# Swapping side chains on a minibinder for a DUF6036 protein

The target is a bacterial DUF6036 domain-containing protein: MTRKPREILPLRAPLEAVHRHLERCEGDIIGGAAASILGKPRITADVDVMILLSVDDLPAFLEAAAQEGLEPRIPDALDFARRHRVLLLRHRESGINVDISLGILPFEQEAVERSQVHRIGSIELRLPTPEDFIIFKAVAHRPVDLEDIRAVIAKHPNLDRERIRGWVQAFAEVLEMPELWEDIAPLLEER

The starting binder has 64 residues: VDAAAPFFDDKDRAYFRDGRPLSARWAYLIYLAAQIVNGVEEDLTEEEKELMRRLRKLLNLPPQ

Predicted complex (target, then binder):
């Protein structure tokens, strides 16, 4: 039975709008929608996106986004994005929030470059590799992120574990947070 | 350093409380990385400056 991706069907319209809009720049779908596809399906209310775009290019990006029904959901969305590198949009027809992160770290650039297209019924989505998704969630290190990691590991037995370890340990060292690696290392060992 | 420490002012924080942005840790890392790349250190605490020094390693930049 192919009912696994049902939890993202309510997000179809904004996901399609984002996919079409992302033809203008390098980017992919992250967060709960990516977790639901790469791991265990779960309900998620928002669409989260990562792009590799300079803040100077955001006005043109936002003008193009309007053609896909994506509009700012706060009064100072461009100024907010310049300060915090997140563009806060909403898909007008669905009312669903679309958060667009502006990647800058070499890991983020590499993760978008390595991303892969997935076909879920009639929806096409670009998603990070399972490894890069795990790295992203390991650094985020919230309870829901650790659960997402568990689900992705269970679904993908042939992970490049050295890539995961290398990046997570590098972030852990920089942040002085050894728990970022220590909490996921047991999950990556075979059972 | 507390990588989960607030990095938004109170106005900006209101936009995230009911939303689902990137985790606070990722947003903080991205914010500090942008400061390094743009050569801007305005409004950074001493703890943030120390984290920026280590973060240069992840950006493939020489340490200061």
């Amino acid at each position: 039975m192919t009912r696994k991706p049902r939890e993202i069907l309510p997000l179809r319209a904004p996901l399609e709008a984002v996919h079409r809009h992302l033809e203008r720049c390098e980017g992919d779908i992250i967060g709960g929608a990516a977790a639901s596809i790469l791991g265990k399906p779960r309900i998620t209310a928002d669409v989260d996106v990562m792009i590799l775009l300079s803040v100077d290019d955001l006005p043109a990006f936002l003008e193009a986004a309007a053609q896909e029904g994506l509009e700012p959901r706060i009064p100072d969305a461009l100024d907010f994005a310049r300060r915090h590198r997140v563009l806060l949009l909403r898909h007008r027809e669905s009312g669903i929030n679309v958060d667009i992160s502006l990647g800058i770290l070499p890991f983020e650039q590499e993760a978008v470059e390595r991303s892969q297209v997935h076909r879920i019924g009639s929806i096409e989505l670009r998603l990070p590799t399972p490894e890069d998704f795990i790295i992203f969630k390991a650094v985020a290190h919230r309870p829901v992120d650790l659960e997402d990691i568990r689900a992705v590991i269970a679904k993908h037995p042939n992970l490049d574990r050295e890539r995961i370890r290398g990046w997570v340990q590098a972030f852990a060292e920089v942040l002085e947070m050894p728990e970022l690696w220590e909490d996921i290392a047991p999950l990556l060992e075979e059972r | 350093v507390d990588a989960a420490a607030p990095f938004f002012d109170d106005k900006d924080r209101a936009y995230f409380r009911d939303g689902r942005p990137l985790s606070a840790r990722w947003a903080y890392l991205i914010y500090l990385a942008a400061q390094i790349v743009n050569g801007v250190e305005e409004d950074l605490t001493e703890e943030e400056k120390e984290l920026m020094r280590r973060l240069r390693k992840l950006l493939n930049l020489p340490p200061q």

The binder's second helix sets Trp26 and Leu29 against a hydrophobic target surface that includes Leu105, Phe107, Phe136, Val139, Phe171 and Leu175. Its first helix meets target Phe80, Arg83 and His84, while its third gathers around target Val174. Every structure and binding outcome here comes from computation rather than experiment.

Each variant is built on the best design so far, the incumbent, and compared with it.

## L22A/L51F

Binder Leu22 rests on target Ser101, and binder Leu51 on target Val174. Is predicted binding gained or reduced with L22A/L51F?

Reduced. No reliable pose emerges. Alanine may be too small or phenylalanine too bulky, but the effects can't be separated.

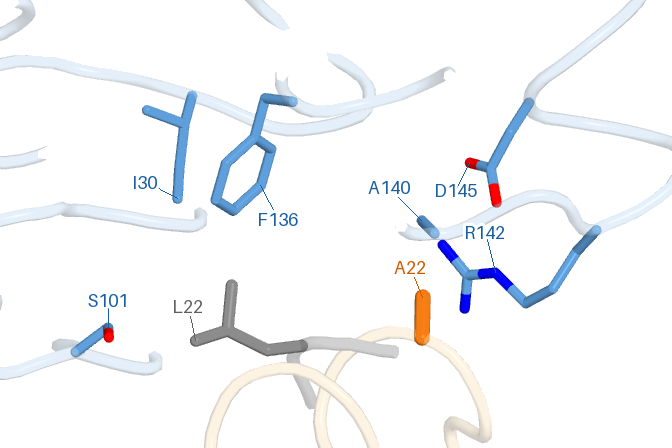
L22A, overlaid on the earlier pose, with the old side chain gray, the new one orange and target residues including Ser101 and Phe136 blue. Dashes in these pictures mark polar contacts in a single prediction; the discussion ignores those that don't recur across predictions.

## D12N/L55F

Binder Asp12 touches target Phe80, forms a salt bridge with Arg83 and hydrogen-bonds to His84. Binder Leu55 leans on target Val174. How would you describe the impact of D12N/L55F on predicted binding?

Negative, most likely. The binder's placement becomes uncertain. Neutral asparagine cannot keep the salt bridge, and phenylalanine may crowd the third helix.

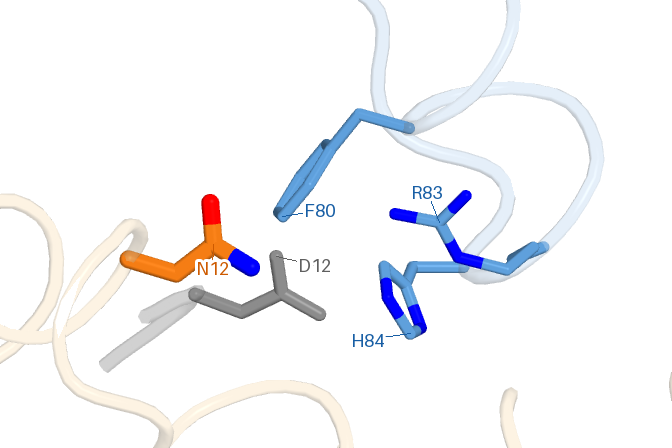
D12N beside target Phe80, Arg83 and His84.

## Y28L/L51I

Tyr28, in the binder's second helix, has no consistent target contact, while binder Leu51 sits on target Val174. Could Y28L/L51I weaken the interaction?

Unlikely; it is predicted to strengthen it greatly, and this variant becomes the incumbent. Both new side chains graze target Leu175, with Ile51 also brushing target Val174. Binder Arg54 gains a hydrogen bond to the backbone of target Glu173. Such light contacts hardly explain so large a gain.

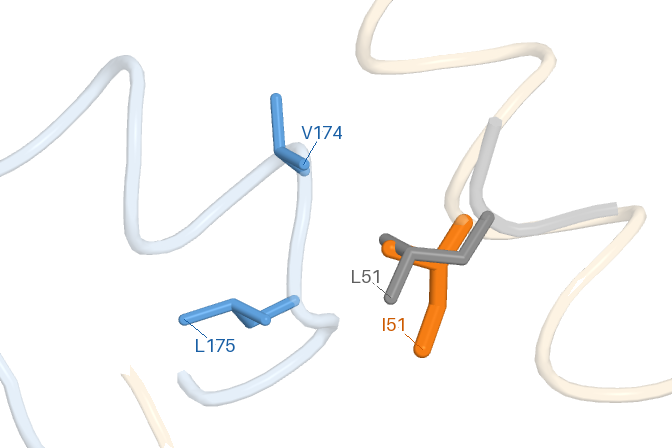
L51I beside target Val174 and Leu175.

## P21G

Pro21, in the loop before the binder's second helix, lies against target Asp48. How's modelled binding affected by P21G?

It isn't, really, so proline stays. Glycine skims target Asp48, Asp99 and Arg142. The rigid ring seems dispensable in this version of the loop.

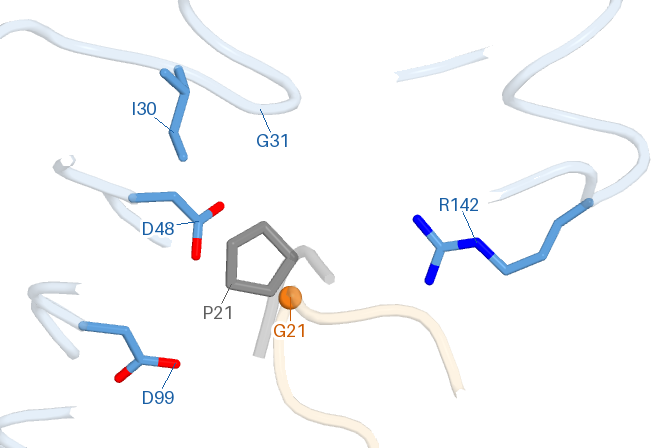
P21G near target Asp48, Asp99 and Arg142.

## R54F/L55A

Binder Arg54 hydrogen-bonds to the target backbone at Glu173 and Val174 and pairs with Glu176. Binder Leu55 touches target Val174. True or false: R54F/L55A strengthens binding.

False; predicted binding gets much weaker, and the pose changes. Binder Phe54 merely rests on target Glu176, while Ala55 makes no lasting contact. Losing polar bonds and hydrophobic packing together probably unseats the third helix.

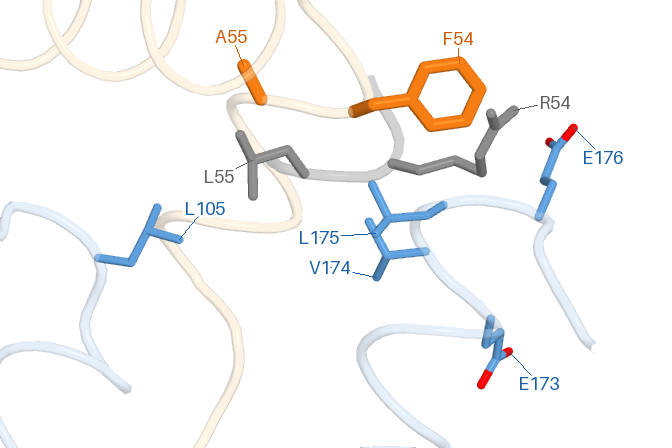
R54F/L55A with target Glu173, Val174 and Glu176.

## A33V/L55W

Binder Ala33 lies against target Leu105, and binder Leu55 against target Val174. What is the expected binding outcome of A33V/L55W?

Probably sharply diminished binding. The prediction settles on no dependable pose. Both swaps add bulk where the surfaces already meet, so crowding at either is plausible.

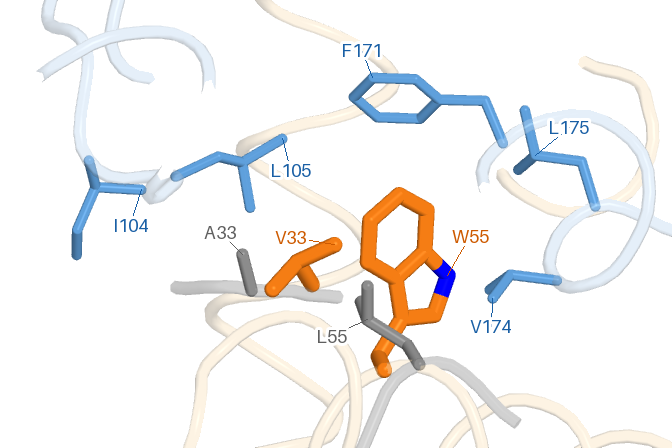
A33V/L55W near target Ile104, Leu105 and Val174.

## L28Y

Binder Leu28 only brushes target Leu175, and this swap restores the original tyrosine. Is predicted binding gained or reduced with L28Y?

Reduced, by a lot. Tyrosine also brushes Leu175, while target Leu105 trades contact with binder Ala33 for binder Leu59. The reversal isolates position 28, suggesting that leucine drove much of the earlier gain. It may help the binder's helices sit together, though the contacts don't establish that.

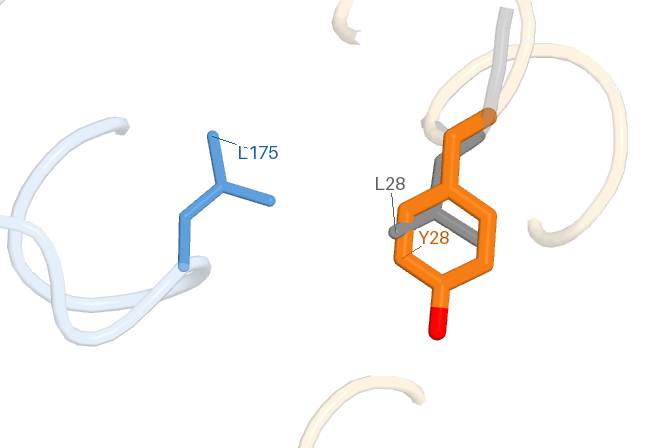
L28Y beside target Leu175.

## I30D/E50A

Ile30, in the binder's second helix, touches target Arg85. Glu50, in its third, has no regular target partner. How would you describe the impact of I30D/E50A on predicted binding?

Positive, most likely, and both swaps carry forward. Binder Trp26 gains contact with target Glu108, and binder Ala34 with target Arg85. Yet the new Asp30 sits near the like charge of Glu108, which should be unfavorable. Better packing nearby may compensate, but neither swap can claim the credit alone.

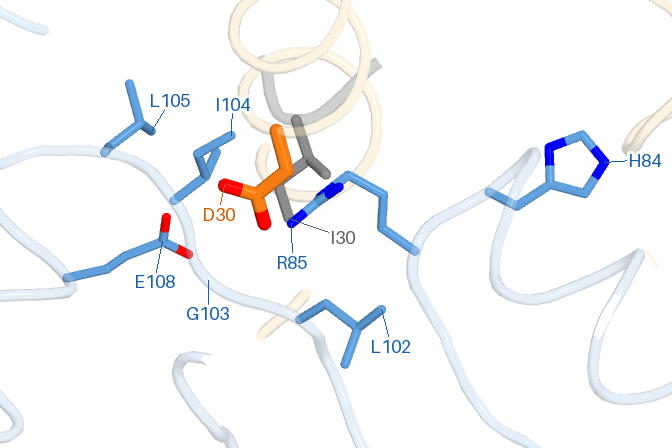
I30D near target Arg85, Ile104 and Glu108.

## R25Q/L29N

Binder Arg25 hydrogen-bonds to the target backbone at Val139 and Ala140, and binder Leu29 covers target Phe171 and Leu175. Could R25Q/L29N weaken the interaction?

Yes, it is predicted to weaken it severely. No convincing pose remains. Glutamine lacks arginine's reach and charge, and asparagine brings a polar group to an oily surface, so either could be responsible.

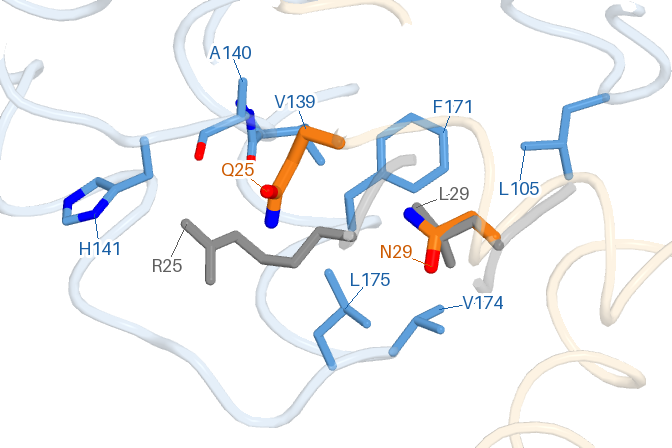
R25Q/L29N, overlaid on the earlier pose, with target Val139, Ala140, Phe171 and Leu175.

## R20G/D30R

Arg20, in the binder's loop, grazes target Arg142, while binder Asp30 sits near target Glu108. How's modelled binding affected by R20G/D30R?

Hardly at all, and the incumbent stays. Binder Arg30 forms a salt bridge with target Glu108 and touches Arg85 and Ile104, while the glycine still grazes Arg142. The bridge may only repay the cost of stripping water from its charges, or a looser loop may cancel a gain.

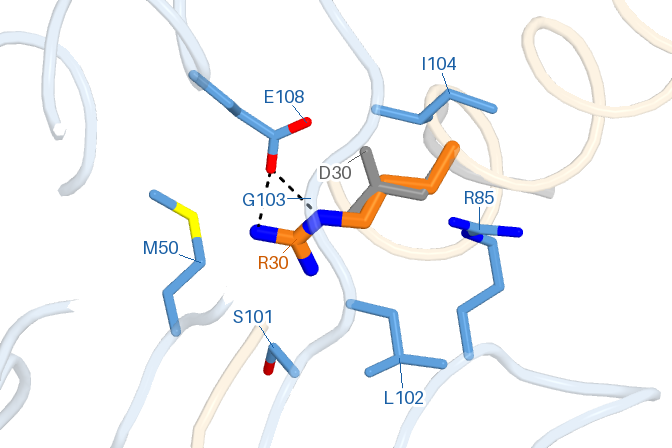
D30R with target Arg85, Ile104 and Glu108.

## W26F/A34F

Binder Trp26 nestles among target Leu105, Phe107, Phe136, Val139, Ala140 and Phe171, hydrogen-bonding to the backbone of Phe136. Binder Ala34 touches target Arg85. True or false: W26F/A34F strengthens binding.

False; predicted binding gets weaker. Binder Phe26 keeps most of the packing but loses Ala140 and the hydrogen bond, since it lacks tryptophan's ring NH. Binder Phe34 reaches target Val55 and Ile104, while binder Ala33 and Val37 lose their contacts. Either swap could carry the cost.

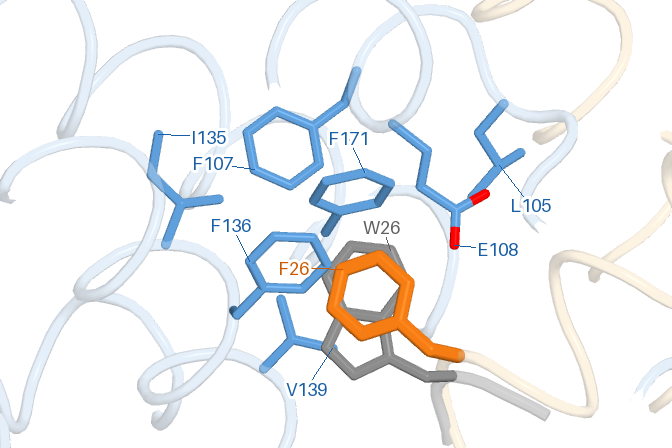
W26F among target Leu105, Phe107, Phe136 and Phe171.

## R20P/P21G

Binder Arg20 and Pro21 both skim target Arg142, and the proline also brushes target Asp48. What is the expected binding outcome of R20P/P21G?

Probably unchanged binding, so neither swap is kept. Both new residues hydrogen-bond to Arg142 through their backbones, but binder Trp26 loses touch with target Ala140. Glycine's flexibility may offset the new bonds.

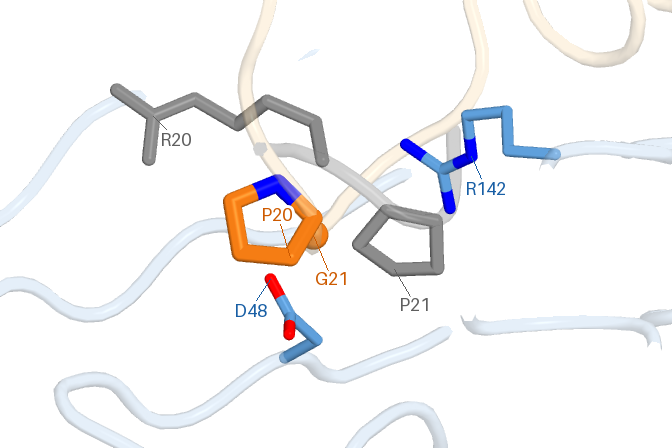
R20P/P21G near target Asp48 and Arg142, with the old binder overlaid on the new pose.

## L59M

Leu59, in the binder's third helix, rests on target Pro106. Is predicted binding gained or reduced with L59M?

Neither; it's about the same, and leucine stays. Methionine contacts target Leu105 instead, which binder Leu55 now reaches too. This looks like an even trade of hydrophobic contacts.

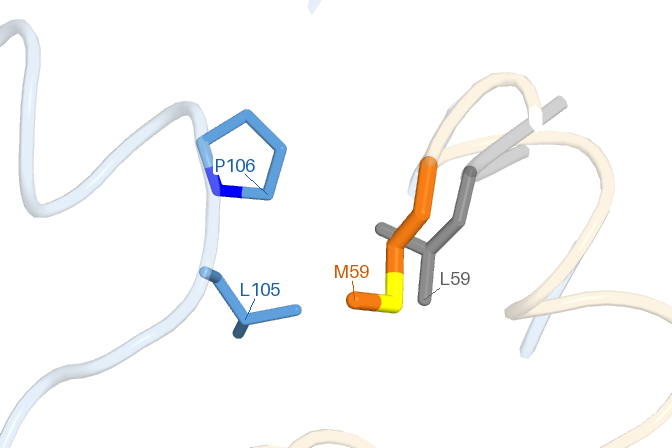
L59M beside target Leu105 and Pro106.

## R20P

Binder Arg20 makes only glancing contact with target Arg142. How would you describe the impact of R20P alone on predicted binding?

Positive, most likely, making this the new incumbent. The backbone of Pro20 hydrogen-bonds to Arg142, binder Pro21 reaches target Val86, and binder Phe7 gains a backbone hydrogen bond to target His84. The same swap brought no gain alongside P21G, so consecutive prolines may hold the loop in a useful shape.

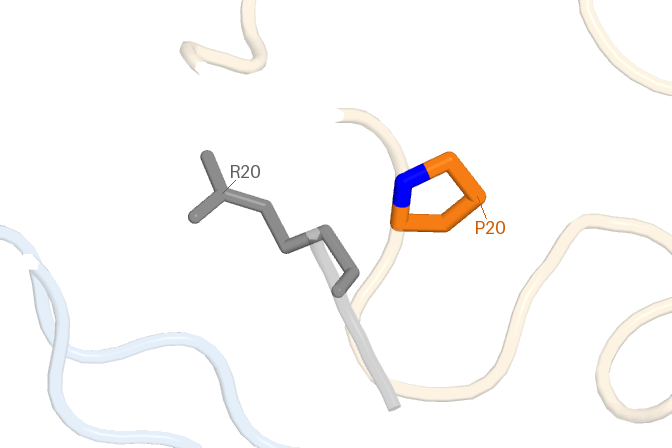
R20P, with the old binder overlaid on the new pose.

## L22I

Binder Leu22 now lies against the target's Ile30 and Phe136. Could L22I weaken the interaction?

Yes, the prediction is that it does. Isoleucine makes a backbone hydrogen bond to target Arg142 but leaves those hydrophobic partners for target Asp48. Binder Phe16 also loses target Val86 and Asp99. Branching closer to the backbone may reshape the loop.

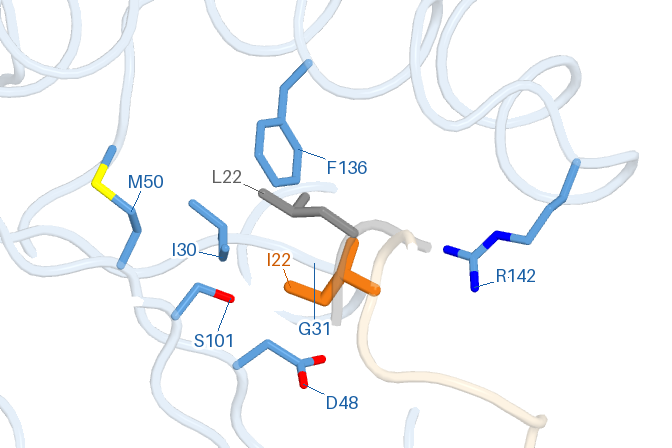
L22I near target Ile30, Asp48, Phe136 and Arg142.

## P20D

Binder Pro20 hydrogen-bonds through its backbone to target Arg142. How's modelled binding affected by P20D?

Negatively. Despite its opposite charge, aspartate scarcely reaches Arg142, and binder Phe16 and Pro21 both lose target Val86. Backbone shape seems to matter more here than charge.

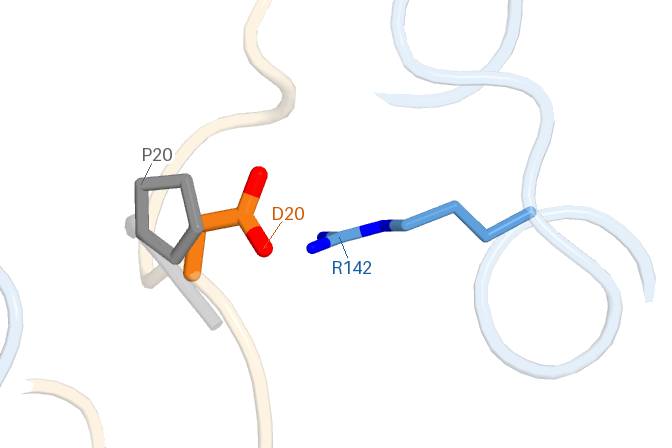
P20D beside target Arg142.

## P21G/W26E

Binder Pro21 touches target Asp48, Val86 and Asp99, while binder Trp26 fills the hydrophobic site around target Phe136. True or false: P21G/W26E strengthens binding.

False; predicted binding gets far weaker. Glycine makes a backbone hydrogen bond to Asp48, but glutamate retains only target Val139. Trading a large ring for a charge in an oily site is the likeliest cause, although losing the proline may contribute.

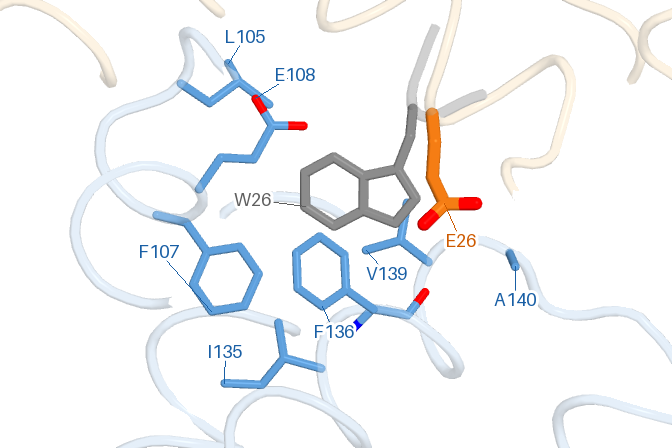
W26E among target Leu105, Phe107, Phe136 and Val139.

## The resulting design

The best design is the incumbent that R20P produced. It carries R20P/Y28L/I30D/E50A/L51I and is predicted to bind far better than the start, with a confidently modelled interface.

Its sequence is: VDAAAPFFDDKDRAYFRDGPPLSARWALLDYLAAQIVNGVEEDLTEEEKAIMRRLRKLLNLPPQ

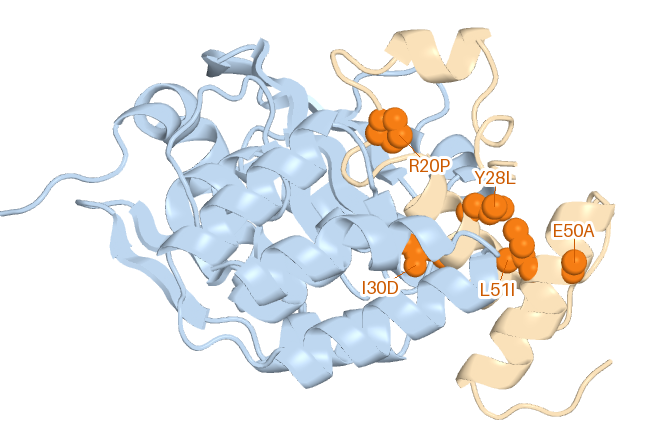
The whole complex, with the target pale blue, the binder pale orange and side chains that differ from the start as orange spheres.

## What this target wants

At the center, the predictions favor tryptophan at binder position 26, where it combines broad hydrophobic packing with a hydrogen bond to target Phe136. They favor keeping binder Arg25 and Arg54 to grip the target backbone, and Leu29 and Leu55 to cover the patch around target Phe171 and Val174. Binder Asp12 holds on to target His84. All of these were changed only in pairs, so their individual roles are inferred.

Single swaps give firmer support to three binder residues: leucine over tyrosine at 28, despite its scant contact; proline over arginine or aspartate at 20, preferably followed by Pro21; and leucine over isoleucine at 22. Position 59 accepts leucine or methionine, and position 30 appears to tolerate either charge.

The predictions disfavor variants that put polar side chains at binder positions 26 or 29, or add bulk at 33, 34, 51 or 55. They also give no assured reward for placing an opposite charge beside target Glu108 or Arg142. Overall, they favor snug hydrophobic packing, backbone hydrogen bonds and a loop that holds its shape.